The binder, a nanobody, covers a largely helical face of a Vibrio protein containing a Rap1a immunity domain. Nonpolar and aromatic side chains line this surface, interspersed with polar and charged ones. All structures and outcomes here are computational predictions, not laboratory measurements.

Target: MRQVGYVVLLLASLFTTVVYAEKNMSCTDVGITASNMYLAYWKGEQIHHIVEDNLSGKSFRDKEIVHLIGGVLERLDPDIPKSELRAQRNSLKNTLKRYCLNGEFD

Starting nanobody: QVQLVESGGGLVQAGGSLRLSCAASGLDIIFFAGGWFRQAPGKEREFVAAISQRDSTDYADSVKGRFTISRDNSKNTQYLQMNSLKPEDTAVYYCAANLLSIGREPSPRYYWGQGTQVTVSS

Predicted starting complex, target first:
């Protein structure tokens, strides 16, 4: 007696749609992003380039934050002493982190 | 925690002067536009003055030439010098701050102080 096992072709058309929701930055990451954008600005990068470089892979909310940081950089006094750059960079980081922690981007 | 605290209000006779201060904590005012608004009883909050991150200024017509907005970034404080005060200047004065700009309309998005009373007697 032969057992003939036919495997029934299960065409479960598993269209596994993986929906990737882009994760919002933590408020720590908002501060770090502002700090890195500040550094690029003082290294001589154009602000529109800095903004563009920071948009990839971000949520809609975080892209708006990147544009906001670009607007902050545009408004800075360009004539600060070089000895103050590190302190101002750290102050920007902490200010944007606190702005975020206060719910200002919600 | 961000906080704006106004001081320097009080009672003054018409023609007198006051200097209001707004001390900021939890933010660095070099990154913010600053402003002053005022509210008389039964009236809407109205624009008084604004100062940009580069010290460009704007004034309400009713105070232009009498009031001066300024700031001292080293003290993290902004100021309103009020000269030639009139009874019509009687109001609670509010300090405001915002990351990009301060416009002529009040906004819930601004940081706001608690206010300081200015009373100008005839």
């Amino acid at each position: 007696m032969r057992q003939v096992g036919y495997v029934v072709l299960l065409l479960a058309s598993l269209f596994t749609t993986v929906v990737y929701a882009e994760k919002n930055m933590s408020c720590t990451d908002v501060g770090i992003t502002a700090s890195n954008m500040y550094l690029a600005y003082w290294k001589g990068e154009q602000i529109h380039h800095i903004v563009e470089d920071n948009l990839s892979g971000k949520s809609f909310r975080d892209k708006e934050i990147v544009h906001l940081i670009g607007g902050v950089l545009e408004r800075l006094d360009p004539d600060i002493p070089k000895s103050e750059l590190r302190a101002q960079r750290n102050s920007l980081k902490n200010t944007l982190k606190r702005y975020c922690l206060n719910g200002e981007f919600d | 925690q961000v906080q704006l605290v106004e001081s320097g209000g009080g009672l003054v006779q018409a023609g007198g002067s006051l200097r209001l201060s707004c001390a900021a904590s939890g933010l660095d005012i070099i990154f913010f536009a600053g402003g002053w608004f005022r509210q008389a009883p039964g009236k809407e909050r109205e624009f008084v003055a604004a100062i940009s991150q580069r010290d460009s200024t704007d004034y309400a017509d009713s105070v232009k030439g009498r009031f001066t907005i300024s700031r001292d970034n080293s003290k993290n404080t902004q100021y309103l010098q009020m000269n030639s005060l009139k009874p019509e200047d009687t109001a609670v004065y509010y300090c405001a701050a915002n990351l990009l700009s301060i416009g002529r309309e009040p906004s819930p998005r601004y940081y706001w102080g608690q206010g300081t009373q200015v009373t100008v007697s005839s």

Residues are numbered sequentially along each chain, without an antibody numbering scheme. Every change is in the nanobody, and each variant is compared with the parent sequence, the best design so far.

## Variant 1: Leu99Tyr and Tyr111Glu

In CDR3, Leu99 rests against target Leu68 and Tyr99, while Tyr111 contacts target Tyr99 and hydrogen-bonds to Asn102 and Glu104. With both changed, computed binding drops sharply, and no reliable pose emerges. Glutamate may repel target Glu104, though either change could be responsible.

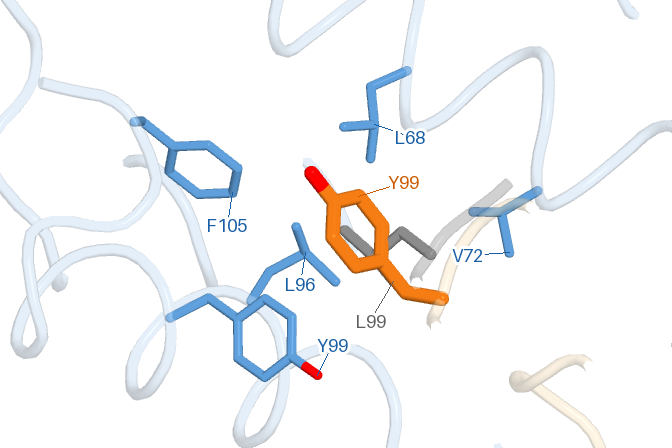
Leu99Tyr near target Leu68, Leu96 and Tyr99, with the old side chain gray, the new one orange and target residues blue. Here and below, any dashes link polar atoms that lie close in one sampled model; some don't hold up in repeat predictions, and the text doesn't count them.

## Variant 2: Phe31Leu and Tyr111Phe

Phe31, in CDR1, nestles among target Val72, Leu76, Gln88, Ser91, Leu92 and Thr95; Tyr111 hydrogen-bonds to target Asn102 and Glu104. The variant comes out behind in the prediction. Leu31 no longer reaches Val72 or Gln88, and Phe111, lacking a hydroxyl, keeps only its contact with target Tyr99. Either loss could matter.

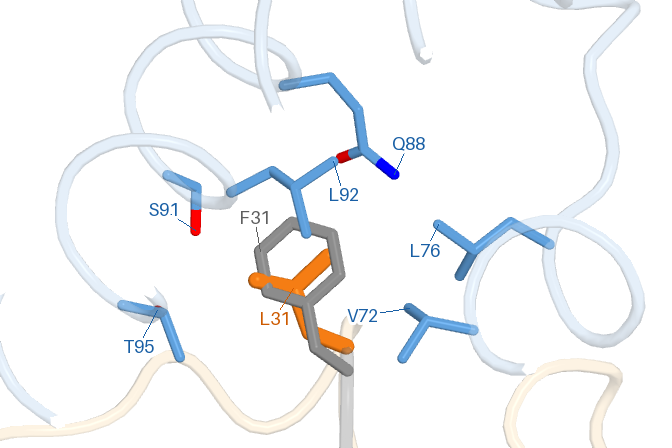
Phe31Leu among target Val72, Leu76, Gln88 and Leu92.

## Variant 3: Phe31Arg

Arginine replaces the ring lying against target Val72, Leu76 and Leu92. The predicted effect is strongly negative, and the binder cannot be placed with confidence. Burying a charge among these nonpolar side chains is probably costly.

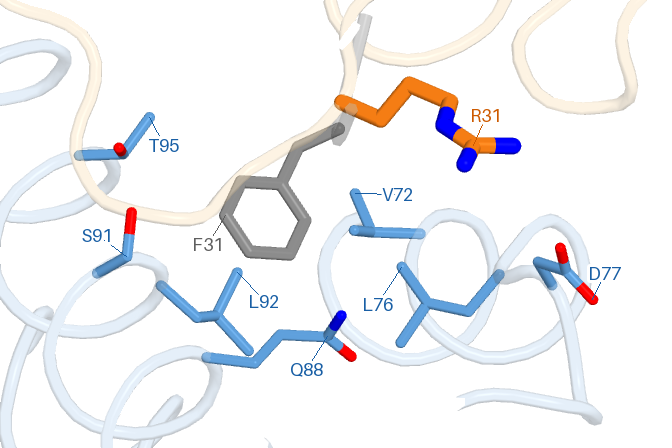
Phe31Arg, overlaid on the parent's pose, near target Val72, Leu76 and Leu92.

## Variant 4: Leu27Val and Arg54Lys

Leu27 in CDR1 only grazes target Thr95, while Arg54 in CDR2 hydrogen-bonds to the backbone of target Glu74 and Leu76. Together the changes are predicted to weaken binding. Val27 makes no lasting contact, and Lys54 leans on target Arg75 and Leu76 without those hydrogen bonds. Arginine's branched tip may suit this backbone better, although the two changes are not separated.

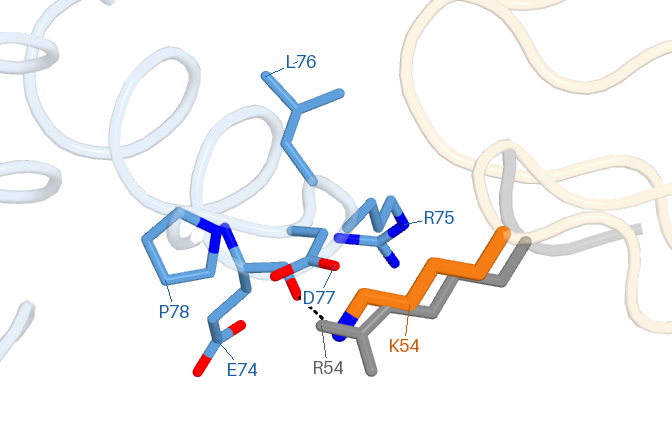
Arg54Lys beside target Glu74, Arg75 and Leu76.

## Variant 5: Asp28Glu and Leu100Ile

Asp28 hydrogen-bonds to target Ser91 and, through a backbone bond, to Thr95. Leu100 lies against target Leu68, Gly71 and Arg75, with a backbone hydrogen bond to the last. Computed binding falls steeply, leaving no dependable pose. Both changes preserve chemical character, so side-chain length or branching may matter at one or both sites.

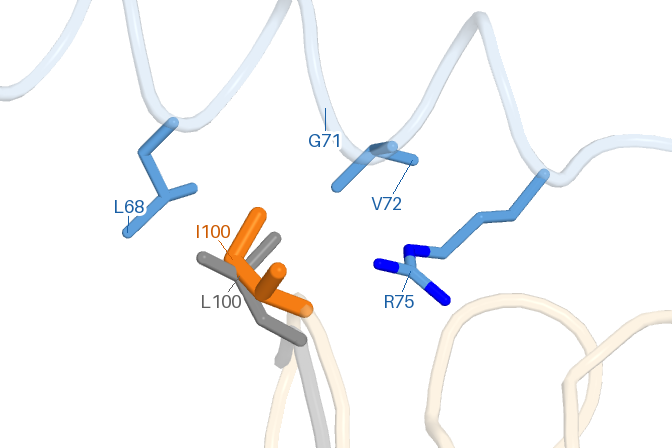
Leu100Ile near target Leu68, Gly71 and Arg75.

## Variant 6: Arg54Tyr and Arg109Ile

Arg54 bonds to the target backbone at Glu74 and Leu76, and Arg109 in CDR3 brushes target Glu104. This pair is predicted to be very damaging, and the pose becomes uncertain. Removing two positive charges near acidic target residues is one possible cause.

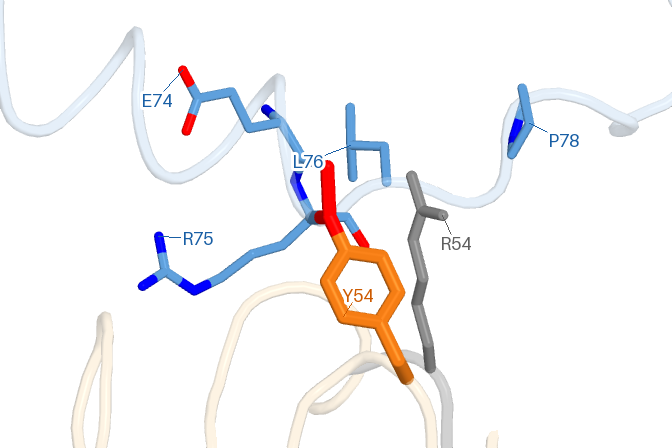
Arg54Tyr near target Glu74, Arg75 and Leu76.

## Variant 7: Phe31Tyr

This change adds a hydroxyl to the ring seated between target Val72, Leu76 and Leu92. The variant finishes far behind in the prediction. The binder adopts a different pose, with Tyr31 touching target Val72, Leu92, Thr95, Leu96 and Tyr99. The original pocket may lack room or a partner for the hydroxyl.

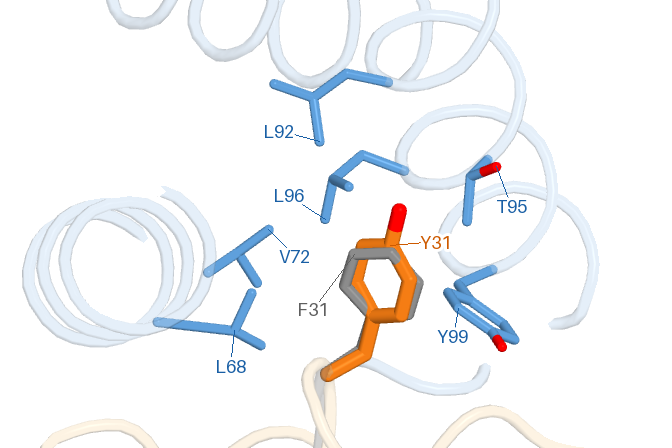
Phe31Tyr near target Val72, Leu92 and Tyr99, with the old binder overlaid on the new pose.

## Variant 8: Phe31Met and Phe32Ile

Phe31 occupies the pocket around target Leu92, and neighboring Phe32 presses against target Thr95 and Tyr99. Replacing both is predicted to weaken binding greatly. No trustworthy pose remains, suggesting that nonpolar character alone cannot stand in for this pair of flat rings.

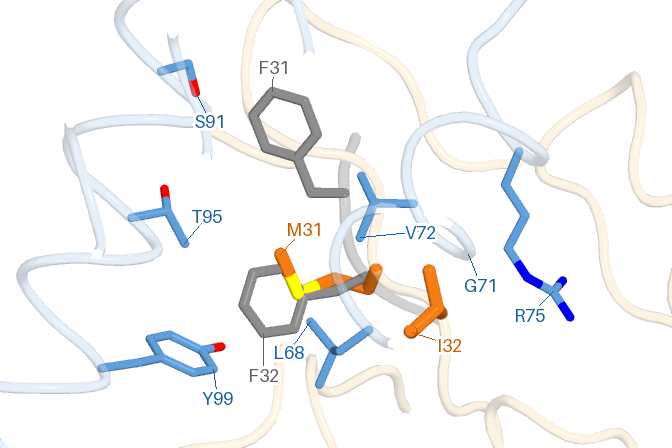
Phe31Met and Phe32Ile near target Val72, Thr95 and Tyr99.

## Variant 9: Phe31Pro and Leu100Asp

Phe31 contacts target Val72, Leu76 and Leu92, while Leu100 covers target Leu68 and Gly71. Computed binding goes down heavily, with no clear placement of the binder. Proline may distort CDR1 and leave the pocket underfilled, and aspartate brings charge to a partly nonpolar patch.

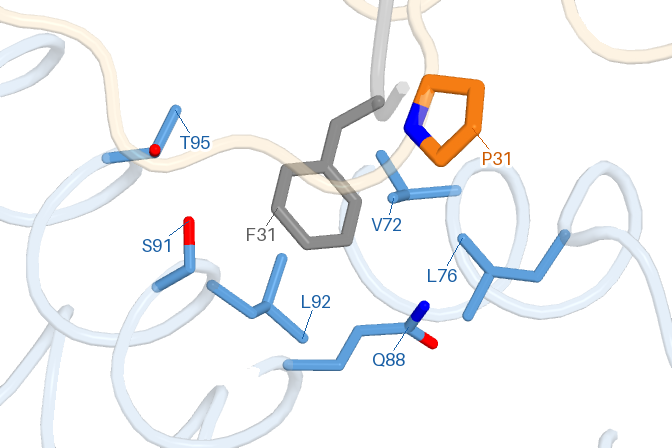
Phe31Pro, overlaid on the parent's pose, near target Val72, Leu76 and Leu92.

## Variant 10: Phe32Ile

Here only the ring touching target Thr95 and Tyr99 is replaced. The predicted effect is negative. Ile32 holds no consistent contact; elsewhere, binder Leu100 leaves target Leu68 and binder Val2 meets target Asn102. Isoleucine probably cannot span the surface that phenylalanine covers.

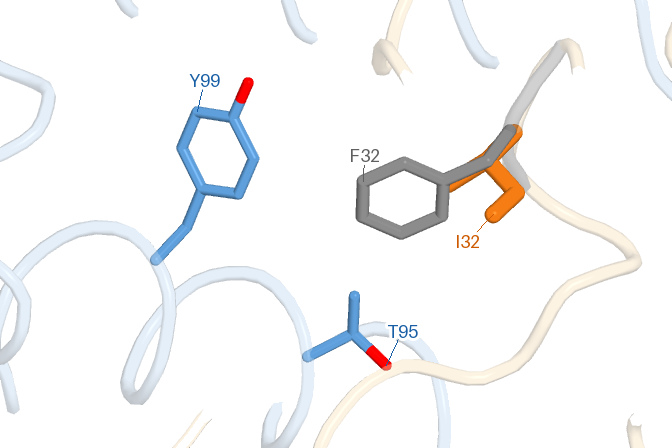
Phe32Ile beside target Thr95 and Tyr99.

## Variant 11: Ile30Val and Leu99Asp

Ile30 in CDR1 touches target Gln88, and Leu99 touches target Leu68 and Tyr99. The prediction puts this variant well behind, without a credible pose. A charge against that nonpolar surface seems the likelier problem, but shortening Ile30 may contribute.

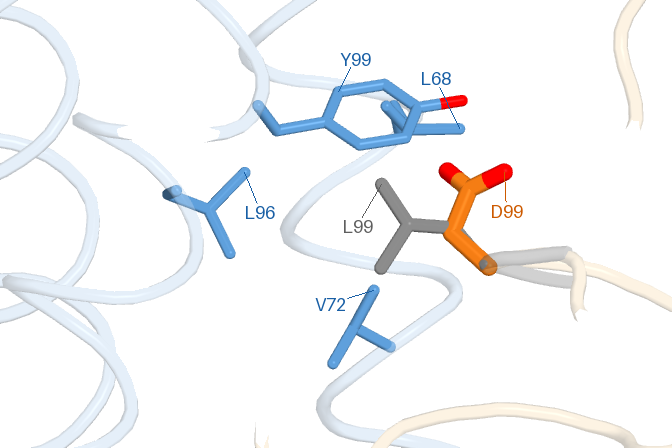
Leu99Asp, overlaid on the parent's pose, near target Leu68, Leu96 and Tyr99.

## Variant 12: Phe32Leu and Gly34Leu

Phe32 lies against target Thr95 and Tyr99, whereas Gly34, also in CDR1, has no regular target contact. The combination is predicted to be advantageous and becomes the parent sequence. Leu32 only skims Tyr99, and Leu34 makes no steady contact. Elsewhere, binder Leu27 gains target Tyr99, Arg54 gains target Arg75 and Leu99 gains target Leu96, while Ile30 loses target Gln88. The changed residues' own contacts do not explain the result; Leu34 might support the loops from within.

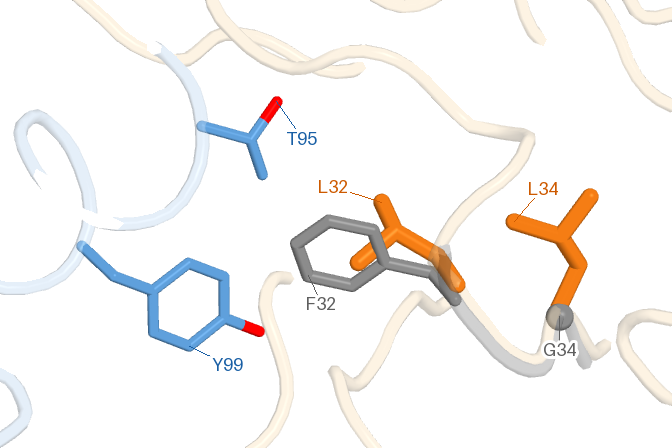
Phe32Leu and Gly34Leu, with target Thr95 and Tyr99.

## Variant 13: Asp55Gly and Tyr111Lys

Asp55 in CDR2 has no persistent target contact, while Tyr111 touches target Tyr99 and hydrogen-bonds to Asn102 and Glu104. Computed binding goes up, and both changes carry forward. Lys111 trades those contacts for a salt bridge with Glu104. Gly55 still makes no steady contact, and binder Arg54 loses its bond to the target's Leu76 backbone. The charge pairing plausibly helps, though glycine could also ease the CDR2 turn.

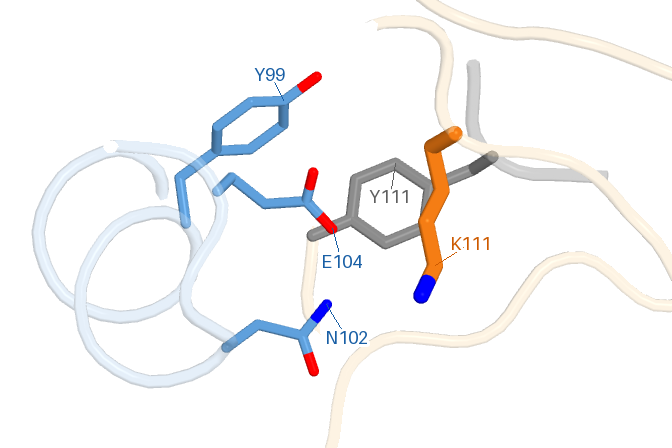
Tyr111Lys near target Tyr99, Asn102 and Glu104.

## Variant 14: Leu32Phe

Leu32, in glancing contact with target Tyr99, reverts to phenylalanine. This is predicted to strengthen binding, giving a new parent sequence. The ring again covers target Thr95 and Tyr99, and framework Val2 gains a backbone hydrogen bond to target Asn102. Phenylalanine's broad face apparently fits better, which suggests that variant 12 owed its gain to Gly34Leu.

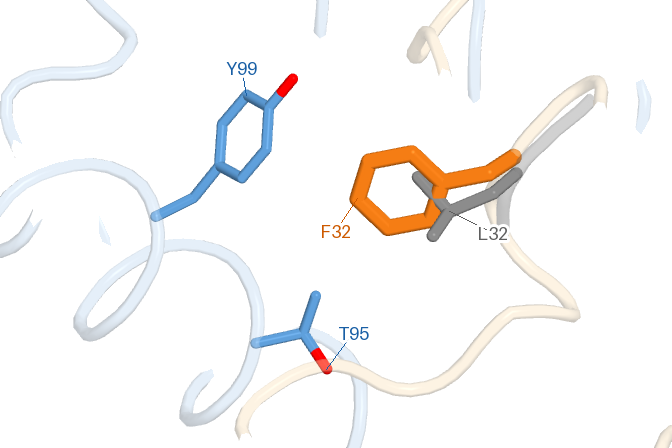
Leu32Phe beside target Thr95 and Tyr99.

## Variant 15: Leu99Phe

Leu99 now sits against target Val72, Leu96, Tyr99 and Phe105. Phenylalanine is predicted to be tolerated, with binding about level, so the parent sequence stays. The ring keeps those contacts and adds target Leu68 and Thr95. Leucine may already cover this nonpolar patch adequately.

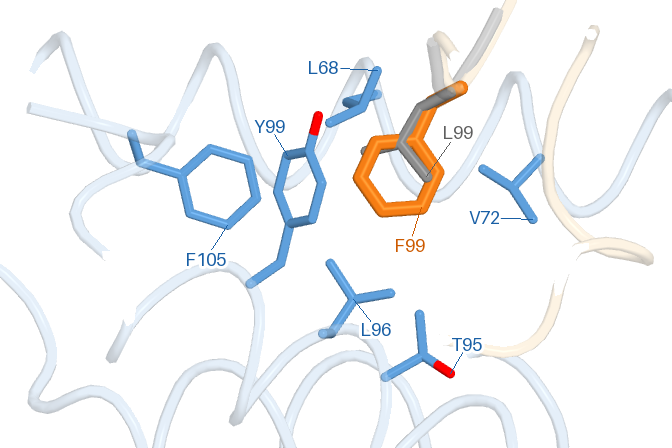
Leu99Phe among target Val72, Leu96, Tyr99 and Phe105.

## Variant 16: Asp28Ser and Phe31Ile

Asp28 hydrogen-bonds to target Ser91 and Thr95, and Phe31 spans the pocket from target Val72 to Gln88. Computed binding goes down. Ser28 hardly reaches Ser91, and Ile31 misses Val72 and Gln88. Binder Arg54 gains bonds to the target backbone, but Val2 loses target Arg98 and Asn102. Both smaller side chains probably fall short, though their shares are unknown.

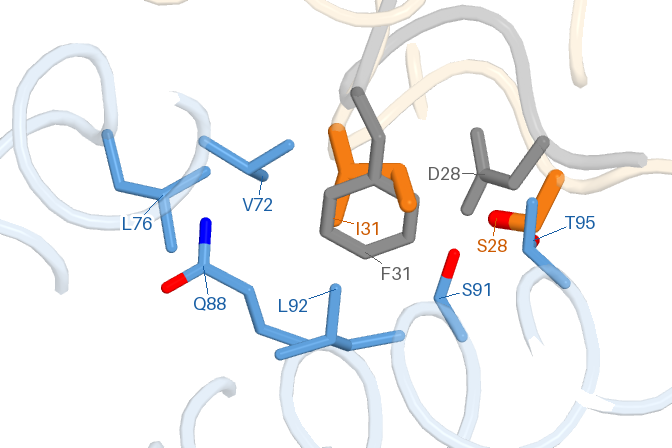
Phe31Ile and Asp28Ser near target Val72, Gln88, Ser91 and Thr95.

## What the target asks of a binder

The best design is variant 14, carrying Gly34Leu, Asp55Gly and Tyr111Lys. It comes out far ahead of the start in the prediction, with a confidently modelled interface.

Final nanobody: QVQLVESGGGLVQAGGSLRLSCAASGLDIIFFALGWFRQAPGKEREFVAAISQRGSTDYADSVKGRFTISRDNSKNTQYLQMNSLKPEDTAVYYCAANLLSIGREPSPRYKWGQGTQVTVSS

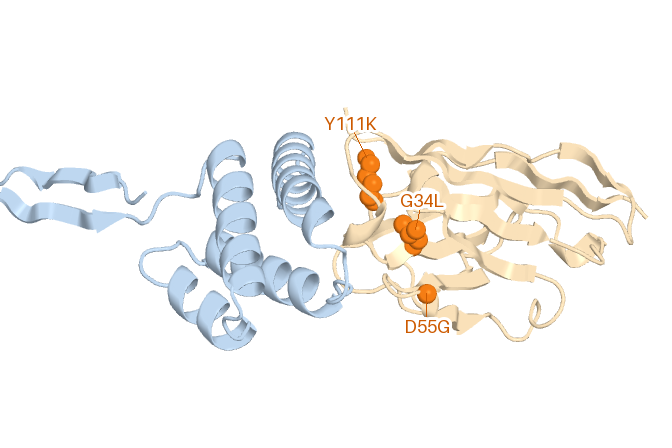
The final complex, with the target pale blue, the binder pale orange and side chains that differ from the start as orange spheres.

The predictions favor a nonpolar center: Phe31 in the pocket formed by target Val72, Leu76 and Leu92, Phe32 against target Thr95 and Tyr99, leucine or phenylalanine at binder position 99 beside target Leu96, and Leu100 over target Gly71. Binder Val2 and Leu27 add packing on target Tyr99.

Around this center, they favor matched polar partners: Asp28 for target Ser91, Arg54 for target Asp77, with which it forms a salt bridge in the final model, and Lys111 for target Glu104. Leu34 and Gly55 belong to the favored design but can only be presumed to act indirectly.

The predictions argue most clearly against charge or a hydroxyl at binder position 31 and against aliphatic replacements for Phe32. On the weaker evidence of paired changes, they also discourage smaller residues at 31 and acidic ones at 99, 100 or 111.